Interviewer: The target is the histidine-containing phosphotransfer protein from Papaver: MQGTLIRQQYDELVRMRGVVGLDFIVNVLTTFCNDMDDIISKLETQHMMRHPYIRPKWIEKIKESSHYVGSDKVTEACNEYQKAKKQRKAAKCERALLQLRREFNHVKSEFLEIIELERKIIRIQLQGPDTPAESTGSSSPRQP

The starting nanobody, numbered sequentially along its chain, is: EVQLVESGGGLVQAGGSLRLSCVASGISDPLFMQAWYRQPPGNERDWVATIVPTRQYYADSVKGRFTVSRDNAKNTLYLQMNSLEPEDTATYYCWDFSNKIWGQGTLVTVSS

The two are predicted to dock like this:
């Protein structure tokens, strides 16, 4: 996928930024990435410790989160891990977890690009909208 | 086609509670961000609350009294309204940012 649903819906996030506050997009995307990273890390640790059972709550949360951002490949990796774990196929479990991390890192990289852009917009707004050396983003709220 | 239908509005005395629902039908895309707005009589629509996967945001006028939530299995967005005041009288609308649609609204009237 060339971009997540979030990148495709960026104008809507900008509209809500105007309503909620200047740091809205940074907060939403940062929290999402941190929560996903934490859950995937827990799953990786569980695998490294050779835990015999899947923690369904963690997998379900990863799948739910991937659904919100339109990342079918994260969901596919979760499904492959569950299947391989039930079949006790350790090599397939390892490959599925590596694919899961790889696909999430792709989503995270896209989100980090957006976060960095938004942080620049925030800095410009705090310095003033007429600074001649920098481009400014729109600070006016957009309403539905 | 996606449609949003609000329900749960009505007449309530000040200090009372209501729970609004917004049921989405015909959904083909994930619902990342959804919101509640309200339109008091004779006024423009004001933002009330927004929900995203990990966080909720509220207008200052409703913080601590209103709670937005959702049940993805039922494609339903909720607004729990407690400690209602006459100033909360409005038609309440749900908004889905992904499909860019409004519901038809549900009227809340708070009597003193």
């Amino acid at each position: 996928m060339q971009g997540t649903l979030i990148r495709q819906q960026y104008d809507e996030l900008v509209r809500m930024r105007g309503v909620v506050g200047l740091d809205f997009i940074v907060n939403v995307l940062t929290t999402f990435c941190n929560d996903m990273d934490d859950i995937i890390s827990k799953l990786e640790t569980q695998h490294m410790m050779r835990h015999p059972y899947i923690r369904p709550k963690w997998i379900e949360k990863i799948k739910e989160s991937s659904h919100y951002v339109g990342s079918d490949k994260v969901t596919e990796a979760c499904n492959e891990y569950q299947k391989a774990k039930k079949q006790r196929k350790a090599a397939k479990c390892e490959r599925a977890l590596l694919q899961l991390r790889r696909e999430f890192n792709h989503v995270k990289s896209e989100f980090l690009e957006i976060i960095e852009l938004e942080r620049k917009i925030i800095r410009i707004q705090l310095q003033g909208p007429d600074t001649p050396a920098e481009s400014t983003g729109s600070s006016s709220p957009r309403q539905p | 086609e996606v449609q949003l239908v609000e329900s749960g509005g009505g007449l309530v005395q000040a200090g009372g509670s209501l729970r609004l629902s917004c049921v989405a039908s015909g959904i083909s895309d994930p619902l990342f961000m959804q919101a509640w707005y309200r339109q008091p009589p004779g006024n423009e629509r004001d933002w009330v609350a927004t929900i995203v996967p990990t966080r909720q945001y509220y207008a200052d006028s409703v913080k601590g009294r209103f709670t937005v939530s959702r049940d993805n299995a039922k494609n339903t967005l909720y607004l729990q309204m407690n400690s209602l005041e006459p100033e909360d009288t409005a038609t309440y609308y749900c908004w889905d940012f992904s499909n860019k649609i409004w519901g038809q609204g549900t009227l809340v009237t708070v009597s003193s």

Designer: Every structure and binding outcome here comes from a computer prediction rather than a measurement.

Interviewer: What would you expect from the substitution P53F in the nanobody's CDR2?

Designer: Expect stronger binding, probably. Pro53 touches only the target's Tyr68, while phenylalanine also reaches its Ile6, Val28, Phe32 and Val69, apparently filling a hydrophobic hollow. Binder Ser98 loses a hydrogen bond to target Gln9, but the variant still becomes the template, the best design so far and the base for further trials.

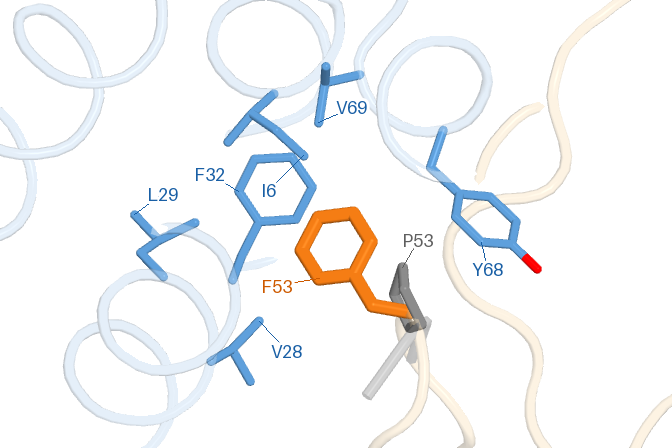
P53F, with the old side chain gray, the new one orange, and target residues including Val28, Phe32 and Tyr68 blue. The close-ups each come from a single predicted structure, whose polar contacts are dashed; the text follows the consensus of the predictions, so the two can differ.

Interviewer: How would you characterise F53L together with Y57K, both in CDR2?

Designer: Greatly impaired binding is predicted, so the template stays. Leu53 keeps all of phenylalanine's partners. Tyr57 lies against the target's Val20, Phe24 and Val28, and lysine loses Val28 while bringing a charge to that greasy surface. This makes Lys57 the likelier cause, though the pair doesn't separate them.

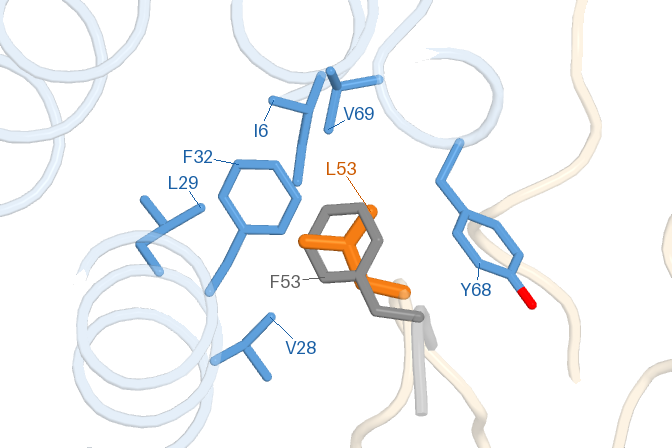
F53L beside target Ile6, Val28, Phe32, Tyr68 and Val69.

Interviewer: Does F32W in CDR1, with Y57A, make a better or a worse binder?

Designer: A much worse one, by prediction, and it can't be placed reliably on the target. In the template, binder Phe32 meets the target's Ile6, Gln9, Leu13 and Tyr68. Tryptophan may crowd that spot, and alanine removes the ring at 57, but without trustworthy new contacts these are guesses.

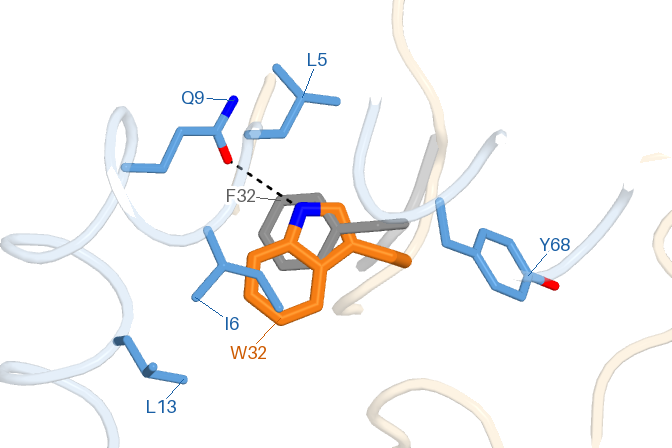
F32W near target Ile6, Gln9, Leu13 and Tyr68.

Interviewer: Would F32V with T50K disrupt binding?

Designer: Yes, severely, according to the model, which again finds no dependable arrangement. Valine offers less reach than the binder's Phe32, and lysine puts a long, charged chain where Thr50, in CDR2, rests against target Met16. Either could be responsible, and neither is kept.

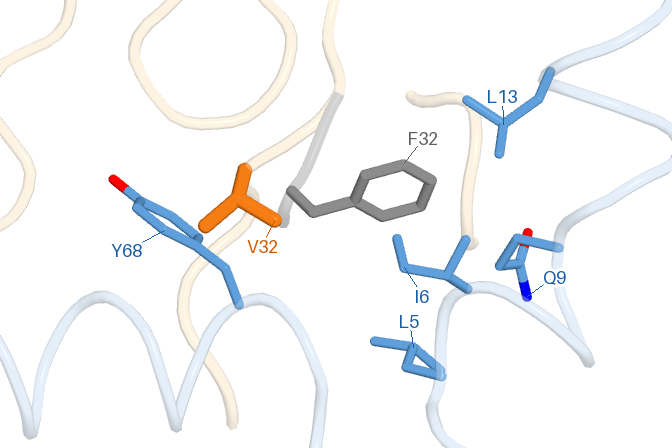
F32V laid onto the template's pose, near target Ile6, Leu13 and Tyr68.

Interviewer: What should we expect from M33L in CDR1 and F97N in CDR3?

Designer: Much weaker binding, likely. Met33 spans the target's Glu12, Leu13, Met16 and Phe24, and Phe97 touches Glu12 and Met16. Both replacements retain only Glu12, and binder Lys100 loses its salt bridge to that residue. Branched leucine may be unable to follow methionine's flexible path, though the asparagine could contribute too.

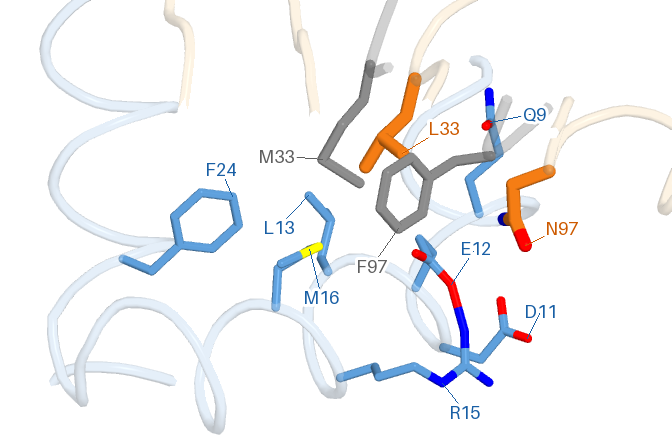
M33L and F97N around target Glu12, Leu13, Met16 and Phe24.

Interviewer: What is the outcome of V52R with R55Y, in CDR2?

Designer: Heavily impaired binding is predicted, with no credible placement of the binder. Val52 sits against the target's Phe24 and Val28, and Arg55 against its Thr31. A large, charged arginine seems a poor substitute for valine on that nonpolar patch, but the tyrosine's effect can't be separated out.

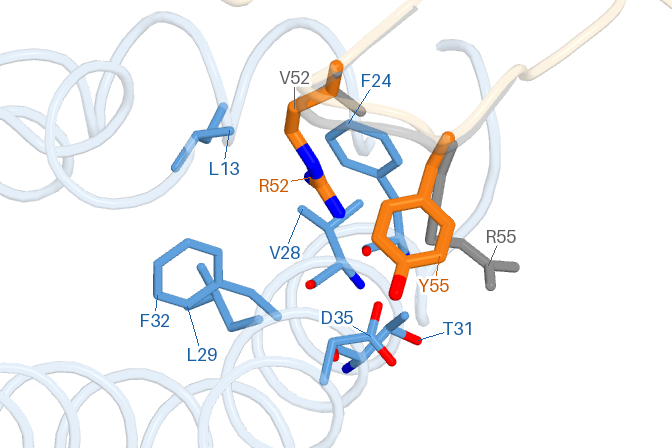
V52R and R55Y laid onto the template's pose, near target Phe24, Val28 and Thr31.

Interviewer: Is the binder better or worse with F97Y and K100H, both in CDR3?

Designer: Far worse, in the prediction. Tyr97 keeps phenylalanine's contacts with the target's Glu12 and Met16. His100, usually uncharged, makes a hydrogen bond to Glu12 in place of lysine's salt bridge, and binder Pro30 slips off target His67. These modest changes don't clearly explain so large a drop.

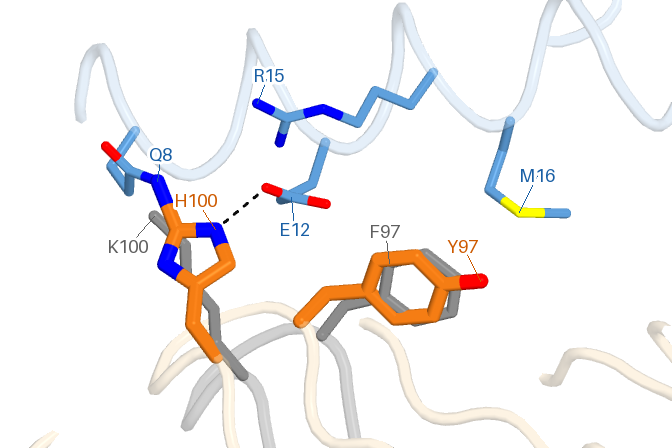
F97Y and K100H beside target Glu12, Arg15 and Met16.

Interviewer: Would F97I alone disrupt binding?

Designer: No, modelled binding looks undisturbed, and the template stays. Isoleucine keeps the target's Glu12 and trades its Met16 for Gln9. Binder Lys100 gives up the Glu12 salt bridge and hydrogen bonds to Gln9 instead. So neither a ring at 97 nor that salt bridge appears indispensable.

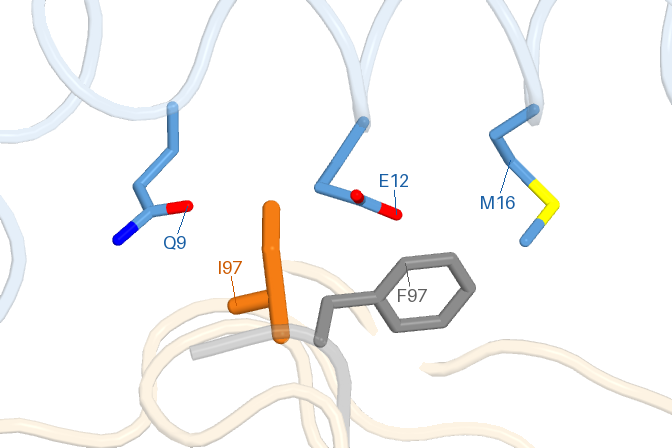
F97I near target Gln9, Glu12 and Met16.

Interviewer: What would you expect from Y57N by itself?

Designer: Expect far weaker binding, most likely. Asparagine holds on to the target's Val20 but loses Phe24 and Val28. Binder Arg55 picks up target Asn27 and Val28, and binder Ser98 regains its hydrogen bond, without making up the loss. This trial isolates position 57 and suggests that it needs a broad hydrophobic face.

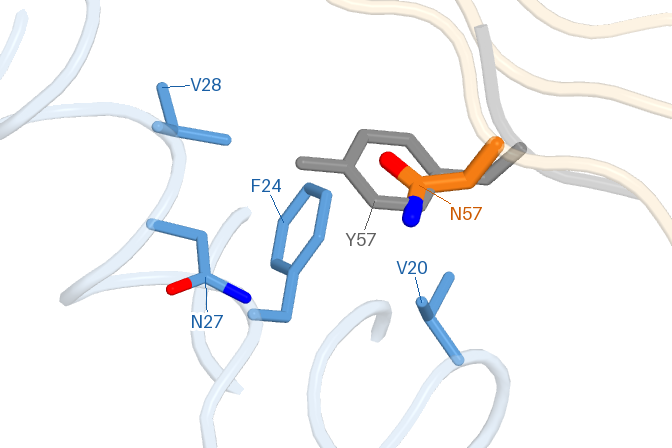
Y57N beside target Val20, Phe24, Asn27 and Val28.

Interviewer: How do P30A and F32I fare together in CDR1?

Designer: Predicted binding is badly impaired. Ala30 keeps the target's His67 but exchanges Leu5 for Tyr68. Ile32 gains Leu5 and retains Ile6 and Tyr68, yet loses Gln9 and Leu13. Removing proline may loosen the loop, or isoleucine's branching near the backbone may fit awkwardly.

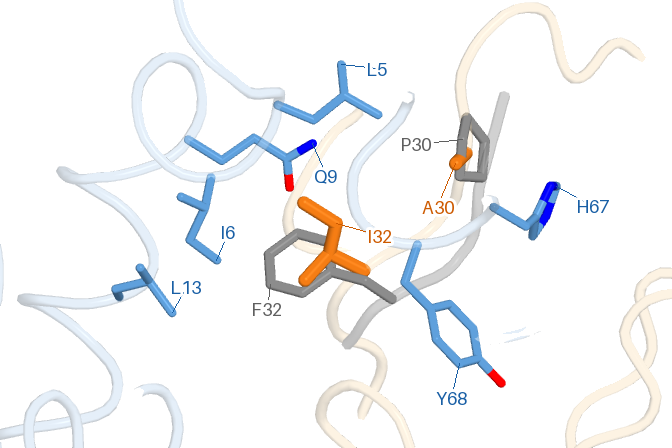
P30A and F32I near target Leu5, Ile6, Leu13, His67 and Tyr68.

Interviewer: Would T50D with V52I give a better or a worse binder?

Designer: A far worse binder is predicted, and it docks differently. The old contacts with the target's Met16, Phe24 and Val28 disappear. Asp50 just grazes target Arg95, while Ile52 meets target Glu94 and Leu98. A carboxylate may be unwelcome beside Met16, although isoleucine's extra bulk could also matter.

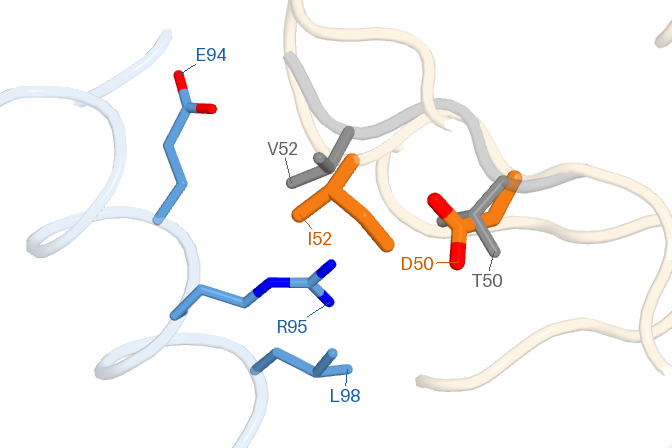
T50D and V52I near target Glu94, Arg95 and Leu98, with the template laid onto the variant's pose.

Interviewer: Does F53V with Y57I disrupt binding?

Designer: Yes, the model shows major disruption. Val53 retains only the target's Val69, and Ile57 keeps Val20 and Phe24 but misses Val28. Binder Phe32 leaves target Tyr68, and framework Asn72 loses hydrogen bonds to target Glu64 and Tyr68. Shrinking both side chains together may leave too much surface uncovered, which says little about either alone.

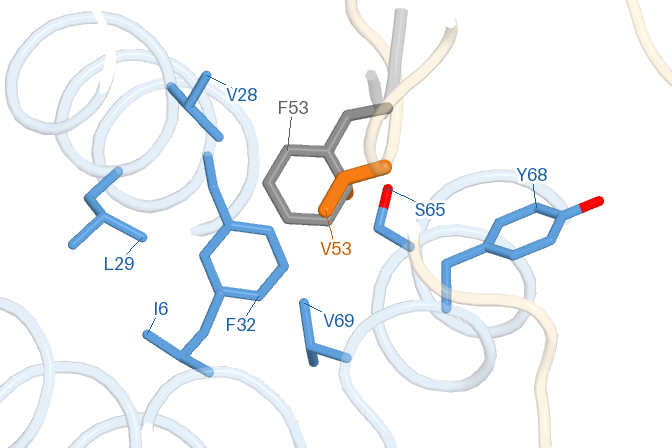
F53V near target Val28, Phe32, Tyr68 and Val69.

Interviewer: What would you expect from Y57F with F97S?

Designer: Stronger binding, probably, and both substitutions enter the template. Phe57 keeps the target's Val20, Phe24 and Val28 and adds Asn27, to which binder Arg55 now hydrogen bonds. Ser97 gives up target Met16 but stays against Glu12 and hydrogen bonds to Gln9. A ring on the greasy patch and a hydroxyl among polar residues both make sense, though I can't divide the credit.

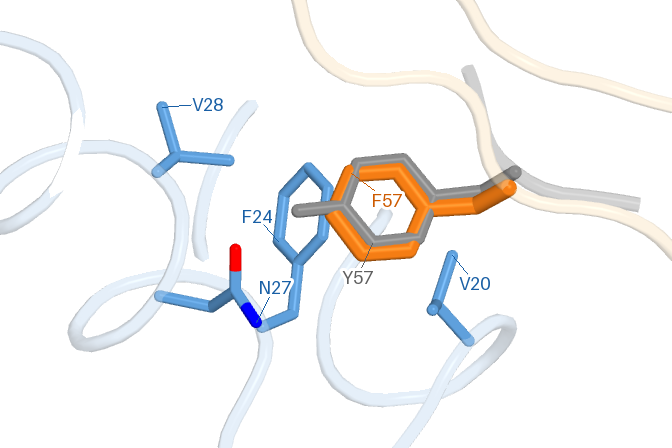
Y57F against target Val20, Phe24, Asn27 and Val28.

Interviewer: How would you characterise F32L on this template?

Designer: Essentially unchanged binding is predicted, so it isn't adopted. Leucine keeps the target's Ile6 and Gln9 and swaps Leu13 for Tyr68. Binder Pro30 shifts from target Tyr68 to Leu5, and binder Ser98 hydrogen bonds to Gln9. Position 32 apparently can manage without an aromatic ring.

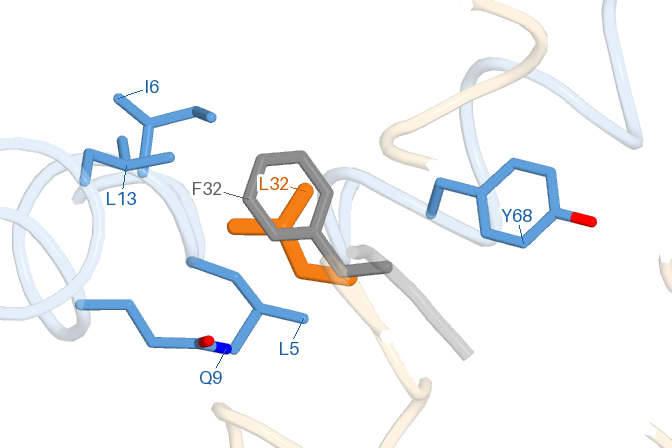
F32L among target Ile6, Gln9, Leu13 and Tyr68.

Interviewer: Is F53K a change for better or worse?

Designer: For worse, the model says. Lysine finds a hydrogen bond to the target's Ser65 and still touches Tyr68, but abandons its Val28, Phe32 and Val69. Framework Arg70 also loses its hydrogen bond to Tyr68. The new polar contact seems poor compensation for vacating the hydrophobic hollow.

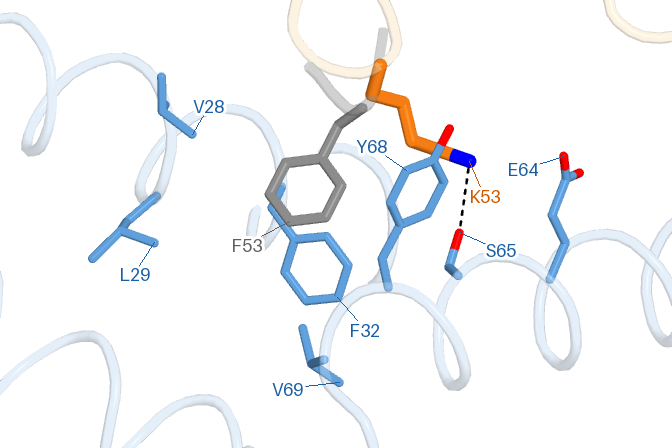
F53K near target Val28, Phe32, Ser65, Tyr68 and Val69.

Interviewer: Would P30N with S97N disrupt binding?

Designer: Yes, predicted binding weakens, and the template stands. Asn30 touches the target's His67 and Tyr68 just as proline does, and Asn97 preserves serine's Gln9 hydrogen bond and Glu12 contact. The contacts don't explain the decline; losing proline's rigidity is one possibility.

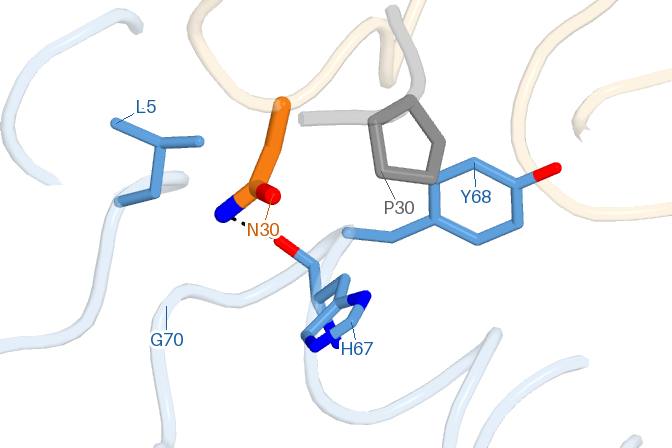
P30N beside target Leu5, His67 and Tyr68.

Interviewer: What would you expect from F32L combined with F53V?

Designer: Expect stronger binding, probably, and this becomes the template. Leu32 keeps the target's Ile6, Gln9 and Leu13 and adds Leu5. Val53 holds the target's Val28 and Val69 while releasing its Phe32 and Tyr68. Binder Pro30 moves to Leu5, binder Arg55 gains Val28, and binder Asn72 switches its hydrogen bond from Tyr68 to His67.

F32L alone is neutral, so the gain seems to need Val53, perhaps because the smaller pair lets the loops settle differently. Valine's poor showing alongside Ile57 evidently depends on its context.

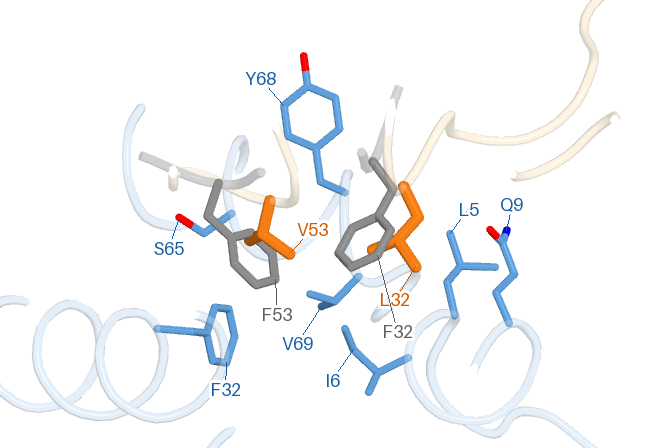
F32L and F53V near target Leu5, Ile6, Gln9, Tyr68 and Val69.

Interviewer: Which design is best overall?

Designer: That last one, carrying F32L, P53V, Y57F and F97S. It is predicted to bind far better than the starting nanobody, with a confidently modelled interface. Its sequence is: EVQLVESGGGLVQAGGSLRLSCVASGISDPLLMQAWYRQPPGNERDWVATIVVTRQFYADSVKGRFTVSRDNAKNTLYLQMNSLEPEDTATYYCWDSSNKIWGQGTLVTVSS

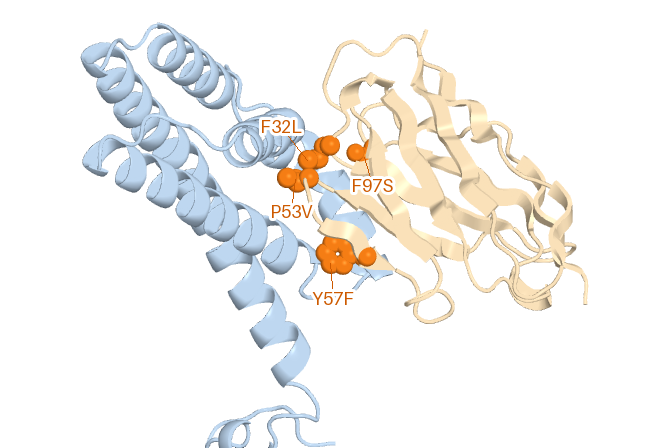
The final complex, with the target pale blue, the binder pale orange and side chains that differ from the start as orange spheres.

Interviewer: What does this target want from a binder?

Designer: The predictions favor hydrophobic cover for its helical face. The clearest preference is an aromatic ring at binder position 57, over the target's Val20, Phe24 and Val28. Position 53 favors a nonpolar side chain toward target Val28 and Val69, and position 32 suits leucine or phenylalanine against target Ile6 and Leu13. Leu32 with Val53 is the best pairing tried.

The binder's Pro30, Met33, Thr50 and Val52 look worth keeping, although they are only ever changed in pairs. Around the edge, the best model uses polar partners: binder Arg55 with target Asn27, Ser97 and Ser98 with target Gln9, and Lys100 with target Glu12. Position 97 accepts more than one kind of side chain.

The predictions argue against losing the ring at 57, against putting charge at 53 and, less certainly, at 50 or 52, and against trading hydrophobic cover for a lone hydrogen bond.